Mutations in a minibinder against bacterial methylated-DNA--protein-cysteine methyltransferase

Target sequence: MTLAFTTFPSPVGDLRLVASDAGLVAILWQDDDPARVPLARAEERPDHPVLRETARQLAAYFARTLDRFDLPLDFRGTDFQRSVWAALLAIPFGETRSYGEIARAIGRPSASRAVGAANGRNPISIVAPCHRVIGSTGALTGFAGGIAAKRYLLELEGQTNLL

Starting binder sequence: GVEFTLEVTIKLEELKHAIPLDPEEEKDVETPEIEELPDGSYRVIVRMVEENEEVEDPEVRADIYEFMERYAKTALKKLLESKGIKVGGKNQ

Predicted structure:
């Protein structure tokens, strides 16, 4: 089973959307490190139904007409990683959480560094909103898409006190 | 507590993908040992202690080592930049 991909131009750079038969596997940044989310070879299939629907929802998100994604997701990772990524999905549009808050939400209150590592390995950027996780001081670091992209996404979502 | 030690060899080109850590994440991690090697790469040793039994889970331990690798690259990048060496990256 070969993964499908397409490129989605966006205000935060060209995003690479990747899907399997089961759902969306990844949204990768333009200059993403290939080691961050290792994936099997994908073939360009812009008409793949998951990719087409993902692109439609991303367009609505960047146009500020969508604040909740509804897509089939194919998370590939350890049980711990998937628990972190699921907790990201629970962060509402326009809100943020600290690494410690995510750690507590998944029942691992002392594992905030491991949560930060799992957050950085998030394969499905934006849809699983790793950009909504920030340091308890408000610092905008630790983001695979870079600080400019993180700031853009948070400002799109209504944040005004970004450092 | 549970002690972790990571020793990695880092080439300069690897630093262009280094993702800076939140300062809060760096709290209580020992300053890494950094040594330039004859081939121009760097040996970096990171040591830290976690105070909880949750890190006995092999999947959590794997992510702790992932954190330590990020810290090693971030610390090396900061050291080189303090010496006037530009290494690039997403958080310039």
């Amino acid at each position: 089973m070969t993964l499908a991909f397409t490129t989605f131009p966006s205000p935060v750079g060209d995003l690479r959307l990747v899907a399997s038969d089961a759902g969306l596997v990844a949204i990768l940044w333009q200059d993403d490190d290939p080691a961050r989310v290792p994936l099997a070879r994908a073939e360009e299939r812009p008409d793949h139904p998951v990719l087409r629907e993902t692109a439609r929802q991303l367009a609505a998100y960047f146009a500020r007409t969508l604040d909740r994604f509804d897509l089939p997701l194919d998370f590939r990772g350890t049980d711990f990683q998937r628990s972190v990524w699921a907790a990201l999905l629970a962060i509402p549009f326009g809100e943020t959480r600290s690494y410690g808050e995510i750690a507590r939400a998944i029942g691992r209150p002392s594992a905030s560094r491991a949560v930060g590592a799992a957050n950085g390995r998030n394969p499905i950027s934006i849809v699983a909103p790793c950009h909504r996780v920030i340091g308890s001081t408000g610092a905008l670091t630790g983001f695979a898409g870079g600080i400019a992209a993180k700031r853009y996404l948070l400002e799109l979502e209504g944040q005004t006190n970004l450092l | 507590g549970v002690e972790f030690t990571l020793e990695v060899t880092i080439k300069l080109e690897e630093l262009k993908h280094a993702i800076p850590l939140d300062p809060e994440e760096e709290k209580d991690v020992e300053t890494p040992e950094i040594e330039e090697l004859p081939d121009g790469s760097y040996r970096v040793i990171v040591r830290m202690v976690e105070e909880n039994e949750e890190v006995e889970d092999p999947e959590v331990r794997a992510d702790i080592y992932e954190f330590m690798e990020r810290y090693a690259k971030t610390a090396l990048k900061k050291l080189l930049e303090s010496k006037g060496i530009k290494v690039g990256g997403k958080n310039q």

All complexes were modelled, and binding outcomes were predicted from them rather than measured.

1. In the His17Tyr variant, predicted recognition of the target was intact. In the binder's first helix, histidine lay against target Asp33, and the larger tyrosine also reached Pro34. This brought no evident benefit, and the starting design remained the reference, the best design so far.

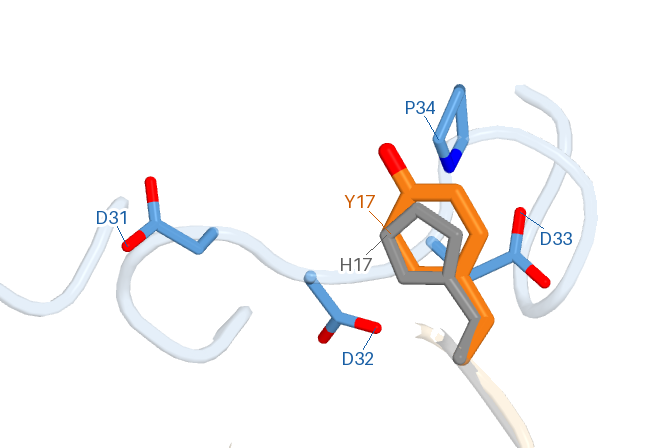
His17Tyr near target Asp33 and Pro34, with the old side chain gray, the new one orange and target residues blue. Here and below, any dashes link polar atoms that lie close in one sampled model; some don't hold up in repeat predictions, and the text doesn't count them.

2. Bearing Glu66Thr, the binder was predicted to bind more strongly. This second-helix position kept its contacts with target Ala117 and Arg121 but gave up a salt bridge to the arginine. A compact side chain may have suited the site better, although the contacts did not explain the gain. The candidate became the reference.

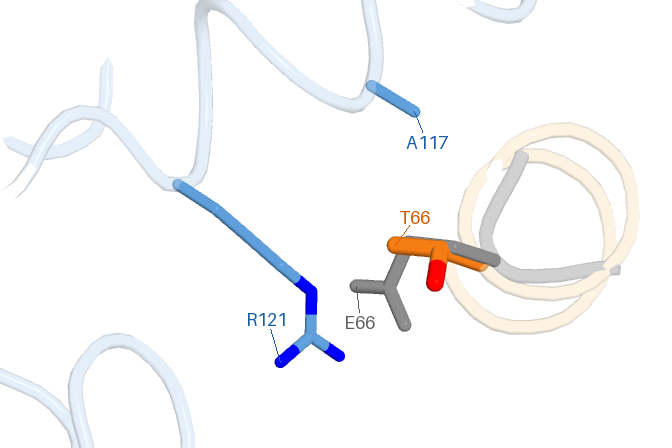
Glu66Thr beside target Ala117 and Arg121.

3. The Glu25Phe variant was expected to bind more tightly than the reference. This loop residue retained its contact with target Tyr99 and its backbone hydrogen bond to Arg113, while the ring added packing against Ser112, Arg113 and Gly116. Broader coverage probably outweighed the loss of a hydrogen bond from binder Asp22 to target Thr141. The mutation was kept.

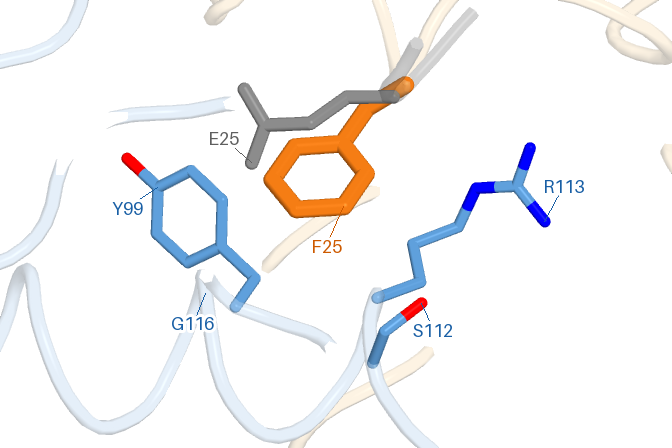
Glu25Phe among target Tyr99, Ser112, Arg113 and Gly116.

4. When His17Tyr and Glu59Asp were introduced together, predicted binding improved. Tyrosine again reached target Pro34. In the second helix, the shorter Asp59 still touched target Thr78 and stayed near the like-charged Asp79, but lost hydrogen bonds to the backbone of Asp79 and Phe80. Elsewhere, binder Asn52 gained a hydrogen bond to target Ser110. Neither mutation was tested alone on this reference, and both were carried forward.

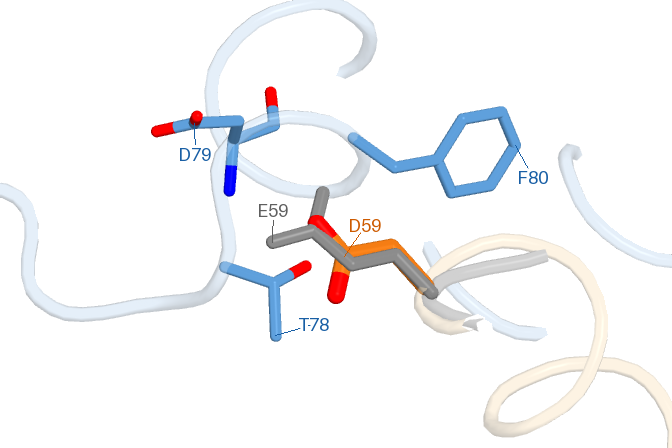
Glu59Asp beside target Thr78, Asp79 and Phe80.

5. In the Asp59Leu variant, predicted recognition was poorer. Leucine rested against target Thr78 and Asp79 and removed the pairing of like charges, so the contacts offered no explanation. This polar site may have been ill suited to a hydrophobic side chain. Asp59 was retained.

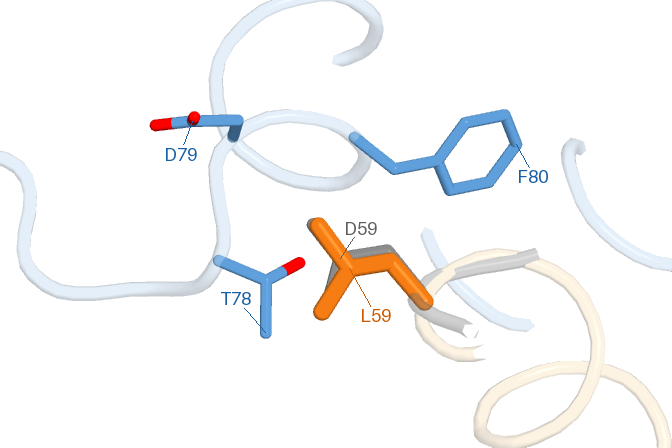
Asp59Leu beside target Thr78, Asp79 and Phe80.

6. Bearing Tyr17Asn, Arg70Tyr and Gln92Met, the binder was predicted to bind far less strongly. Asn17 no longer reached target Pro34, and the terminal Met92 only grazed target Ile147, where glutamine had packed. In the second helix, Tyr70 exchanged faint contacts with target glycines for packing on Ala117. The loss could not be assigned to one mutation, and all were discarded.

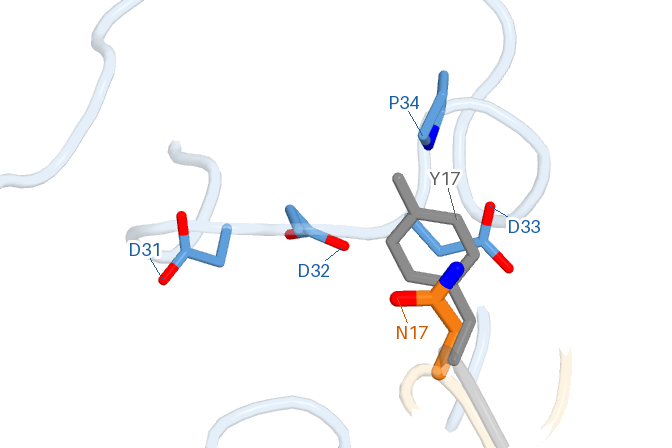
Tyr17Asn near target Asp33 and Pro34.

7. The variant with Asn52Glu, Asp57Glu and Ile64Met was expected to bind about as tightly as the reference. In the loop before the second helix, Glu52 lost a hydrogen bond to the backbone of target Ser110, while Glu57 preserved the salt bridge to target Arg108. Within the helix, Met64 covered target Arg113 and Ala114 as isoleucine had. The reference was unchanged.

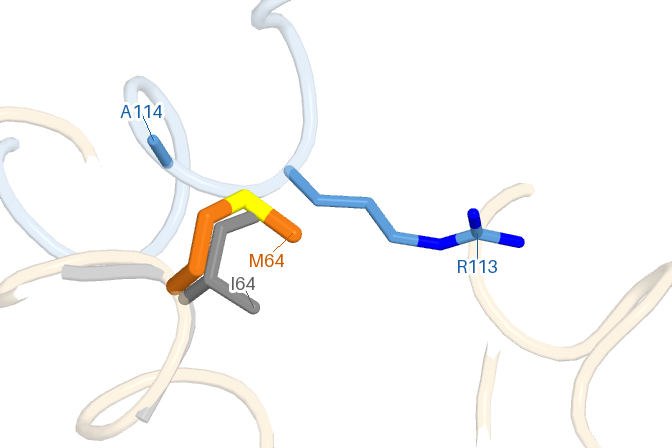
Ile64Met beside target Arg113 and Ala114.

8. When Asp63Glu was introduced, predicted binding improved. Aspartate, in the second helix, had contacted target Phe80 and Ala114 and hydrogen-bonded to Gln81. Glutamate kept these interactions, added packing against Gln81 and Ala118, and formed a hydrogen bond to the Ala118 backbone. The extra methylene apparently brought the carboxylate within reach of that backbone. This candidate became the reference.

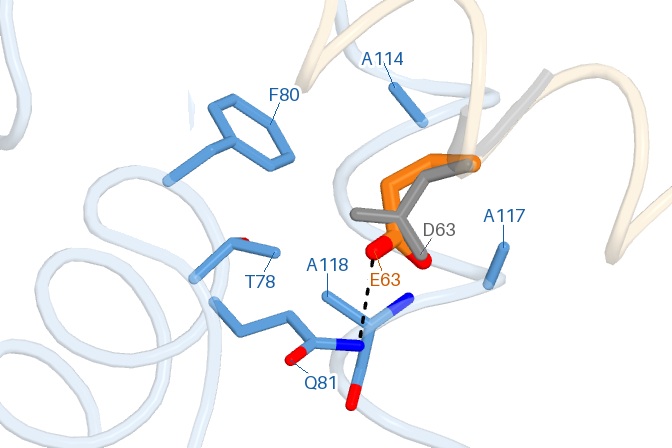
Asp63Glu among target Phe80, Gln81, Ala114 and Ala118.

9. In the Ala62Lys variant, predicted recognition was essentially unaltered. Alanine had made no stable contact from the second helix, and lysine only brushed target Thr78, suggesting a peripheral position. The mutation was not kept.

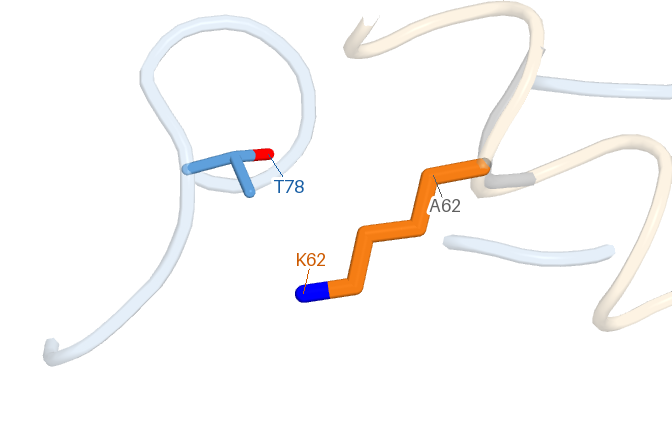
Ala62Lys near target Thr78.

10. Bearing Val60Tyr, Thr66Phe and Asn91Lys, the binder was predicted to bind less strongly. Tyr60 lay against target Ala111 and Ala114, abandoning valine's contact with Phe80. Phe66 kept target Arg121 but lost Ala117, and binder position 91, in the tail, remained marginal. The rings may have been too bulky for this helix face, though neither was tested alone. The reference stood.

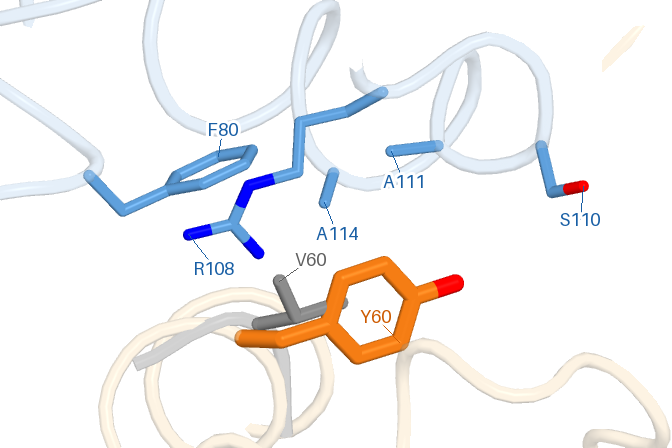
Val60Tyr among target Phe80, Ala111 and Ala114.

11. The variant with Lys27Leu, Glu63Asn and Lys90Ile was expected to bind more weakly than the reference. The shorter Asn63 lost the hydrogen bonds to target Gln81 and Ala118. In the binder's loops, Leu27 lost a backbone hydrogen bond to target Arg113, and Ile90 lacked lysine's bond to the backbone of target Gln30. Any of these losses could have contributed, and the candidate was dropped.

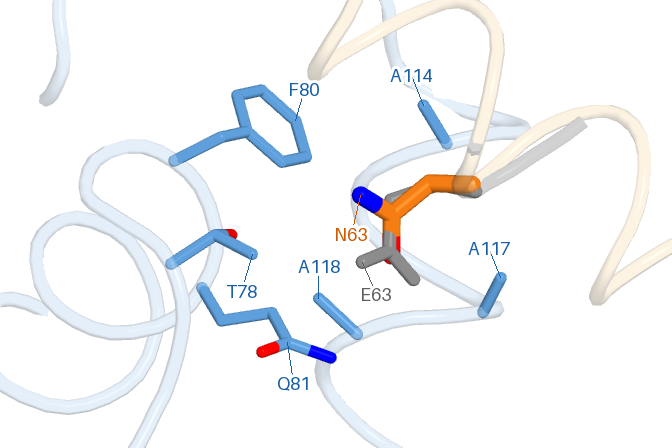
Glu63Asn among target Phe80, Gln81, Ala114 and Ala118.

12. When Glu54Ser and Glu63Lys were introduced, predicted binding was greatly weakened. Loop residue 54 traded its salt bridge with target Arg108 for hydrogen bonds to Ser110. Lys63 still lay against target Phe80, Gln81 and Ala114 but made none of glutamate's hydrogen bonds, plausibly because its ammonium group cannot act as an acceptor. Neither mutation was kept.

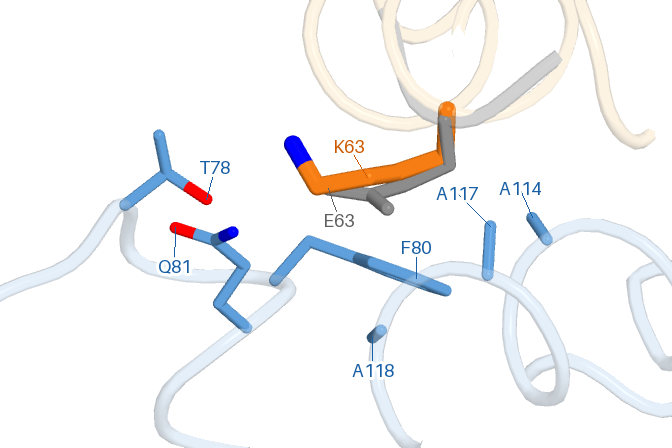
Glu63Lys among target Phe80, Gln81, Ala114 and Ala117.

13. Bearing Asp22Asn and Glu63Lys, the binder was predicted to bind far less strongly. Loop residue 22 loosened its contact with target Tyr99, and Lys63 again lacked the hydrogen bonds to target Gln81 and Ala118. The large loss shared with the preceding candidate implicated the charge reversal, without isolating it. The reference was retained.

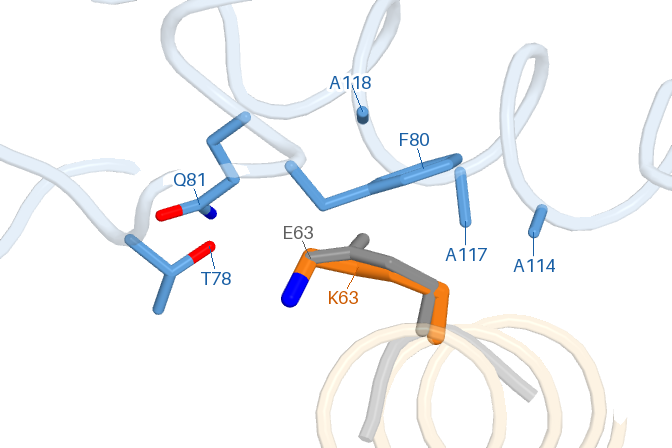
Glu63Lys shown with target Gln81, Ala118 and their neighbours.

14. The variant with Lys73Arg and Asn91Glu was expected to bind about as tightly as the reference. Arg73, in the second helix, turned a faint contact with target Asp33 into a salt bridge, while Glu91 only skimmed target Gly146 and Ile147. Binder Pro20 and Leu21 lost backbone hydrogen bonds to target Gly142 and Thr141, respectively, perhaps offsetting the gain. The candidate was not adopted.

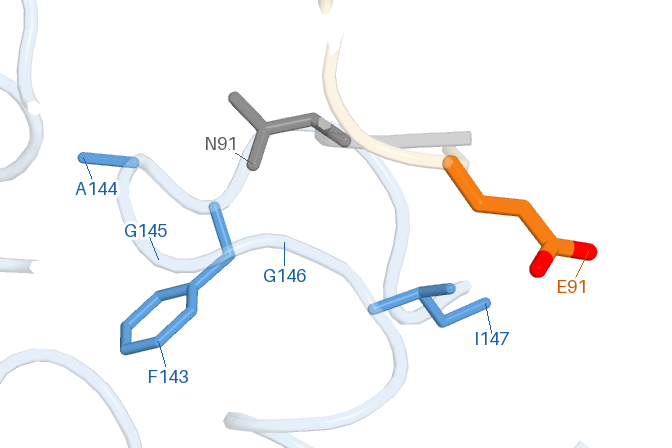
Asn91Glu near target Gly146 and Ile147.

15. When Ile19Met was introduced, predicted binding was left essentially unchanged. Isoleucine had packed along the target loop from Gly142 to Ala144, which methionine touched only lightly. Binder Thr66 gained a hydrogen bond to target Arg121, possibly compensating. Ile19 was retained.

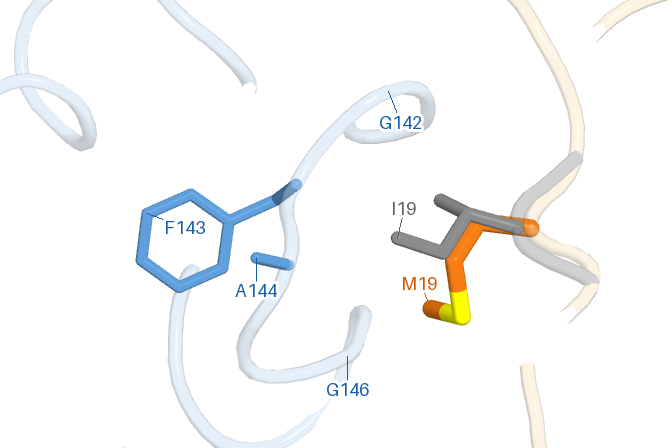
Ile19Met beside target Gly142, Phe143 and Ala144.

16. In the variant with Asp57Asn, Phe67Tyr and Lys90Asp, predicted recognition was poorer. Neutral Asn57 lost the salt bridge to target Arg108, and Asp90 lost the hydrogen bond to target Gln30. Tyr67, in the second helix, lay against target Arg113 as phenylalanine had, but binder Lys27 lost its bond to that arginine. The missing polar interactions were a plausible cause, and the mutations were discarded.

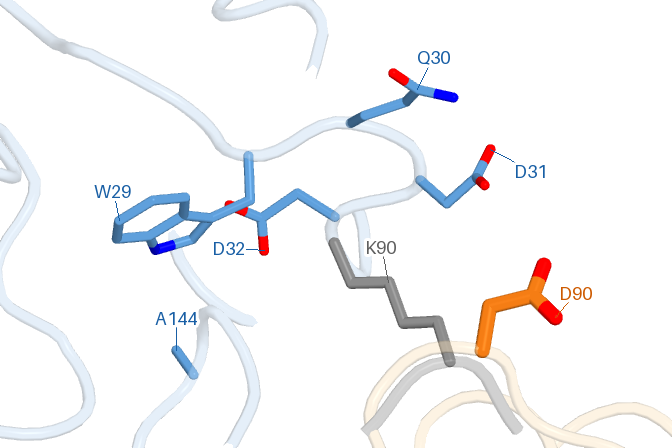
Lys90Asp near target Gln30, Asp31 and Asp32.

17. Bearing Leu12Phe, Leu21Ile and Glu54Asp, the binder was predicted to bind more strongly. Position 12, in the first helix, made no stable target contact before or after, and Ile21 lost a backbone hydrogen bond to target Thr141. Asp54 kept the salt bridge to target Arg108 but withdrew from Ser110 and Ala111. Binder Asp22 gained a hydrogen bond to target Thr141, and binder Asn52 switched its bond from the backbone to the side chain of target Ser110. The loops may have settled more favorably, but no single mutation could be credited. All were kept.

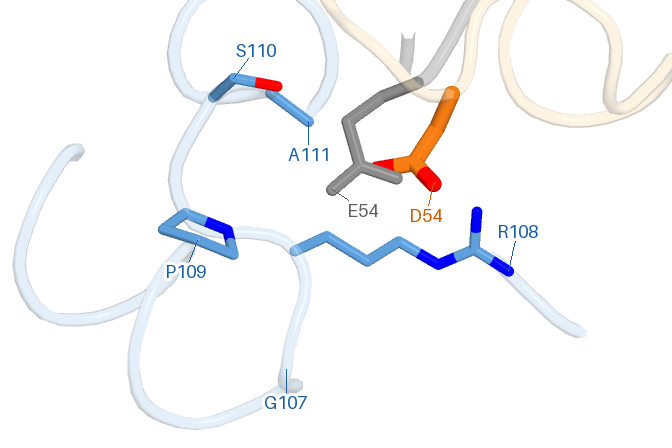
Glu54Asp near target Arg108, Ser110 and Ala111.

Candidate 17 was the best design overall, with a confidently modelled interface and far better predicted binding than the start. It carried Leu12Phe, His17Tyr, Leu21Ile, Glu25Phe, Glu54Asp, Glu59Asp, Asp63Glu and Glu66Thr.

Final binder sequence: GVEFTLEVTIKFEELKYAIPIDPEFEKDVETPEIEELPDGSYRVIVRMVEENEDVEDPDVRAEIYTFMERYAKTALKKLLESKGIKVGGKNQ

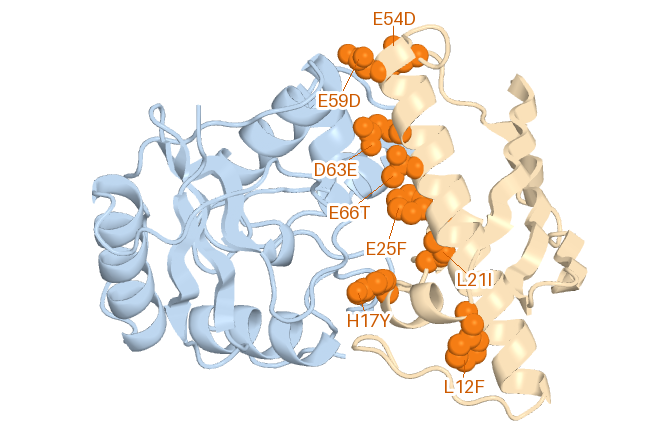
The final complex, with the target pale blue, the binder pale orange and side chains that differ from the start as orange spheres.

The predictions most clearly favored three binder residues: glutamate at 63, long enough to hydrogen-bond to both target Gln81 and Ala118; phenylalanine at 25, spread over target Tyr99, Ser112 and Arg113; and a compact threonine at 66, against target Ala117 and Arg121. Combined mutations gave less direct support to acidic residues at 54 and 57 facing target Arg108, valine at 60 on target Phe80, tyrosine at 17 on target Pro34, and lysine at 90 near target Gln30. The predictions disfavored leucine in place of binder Asp59 and, within combinations, aromatic rings at 60 and 66, asparagine at 63 and especially lysine at 63.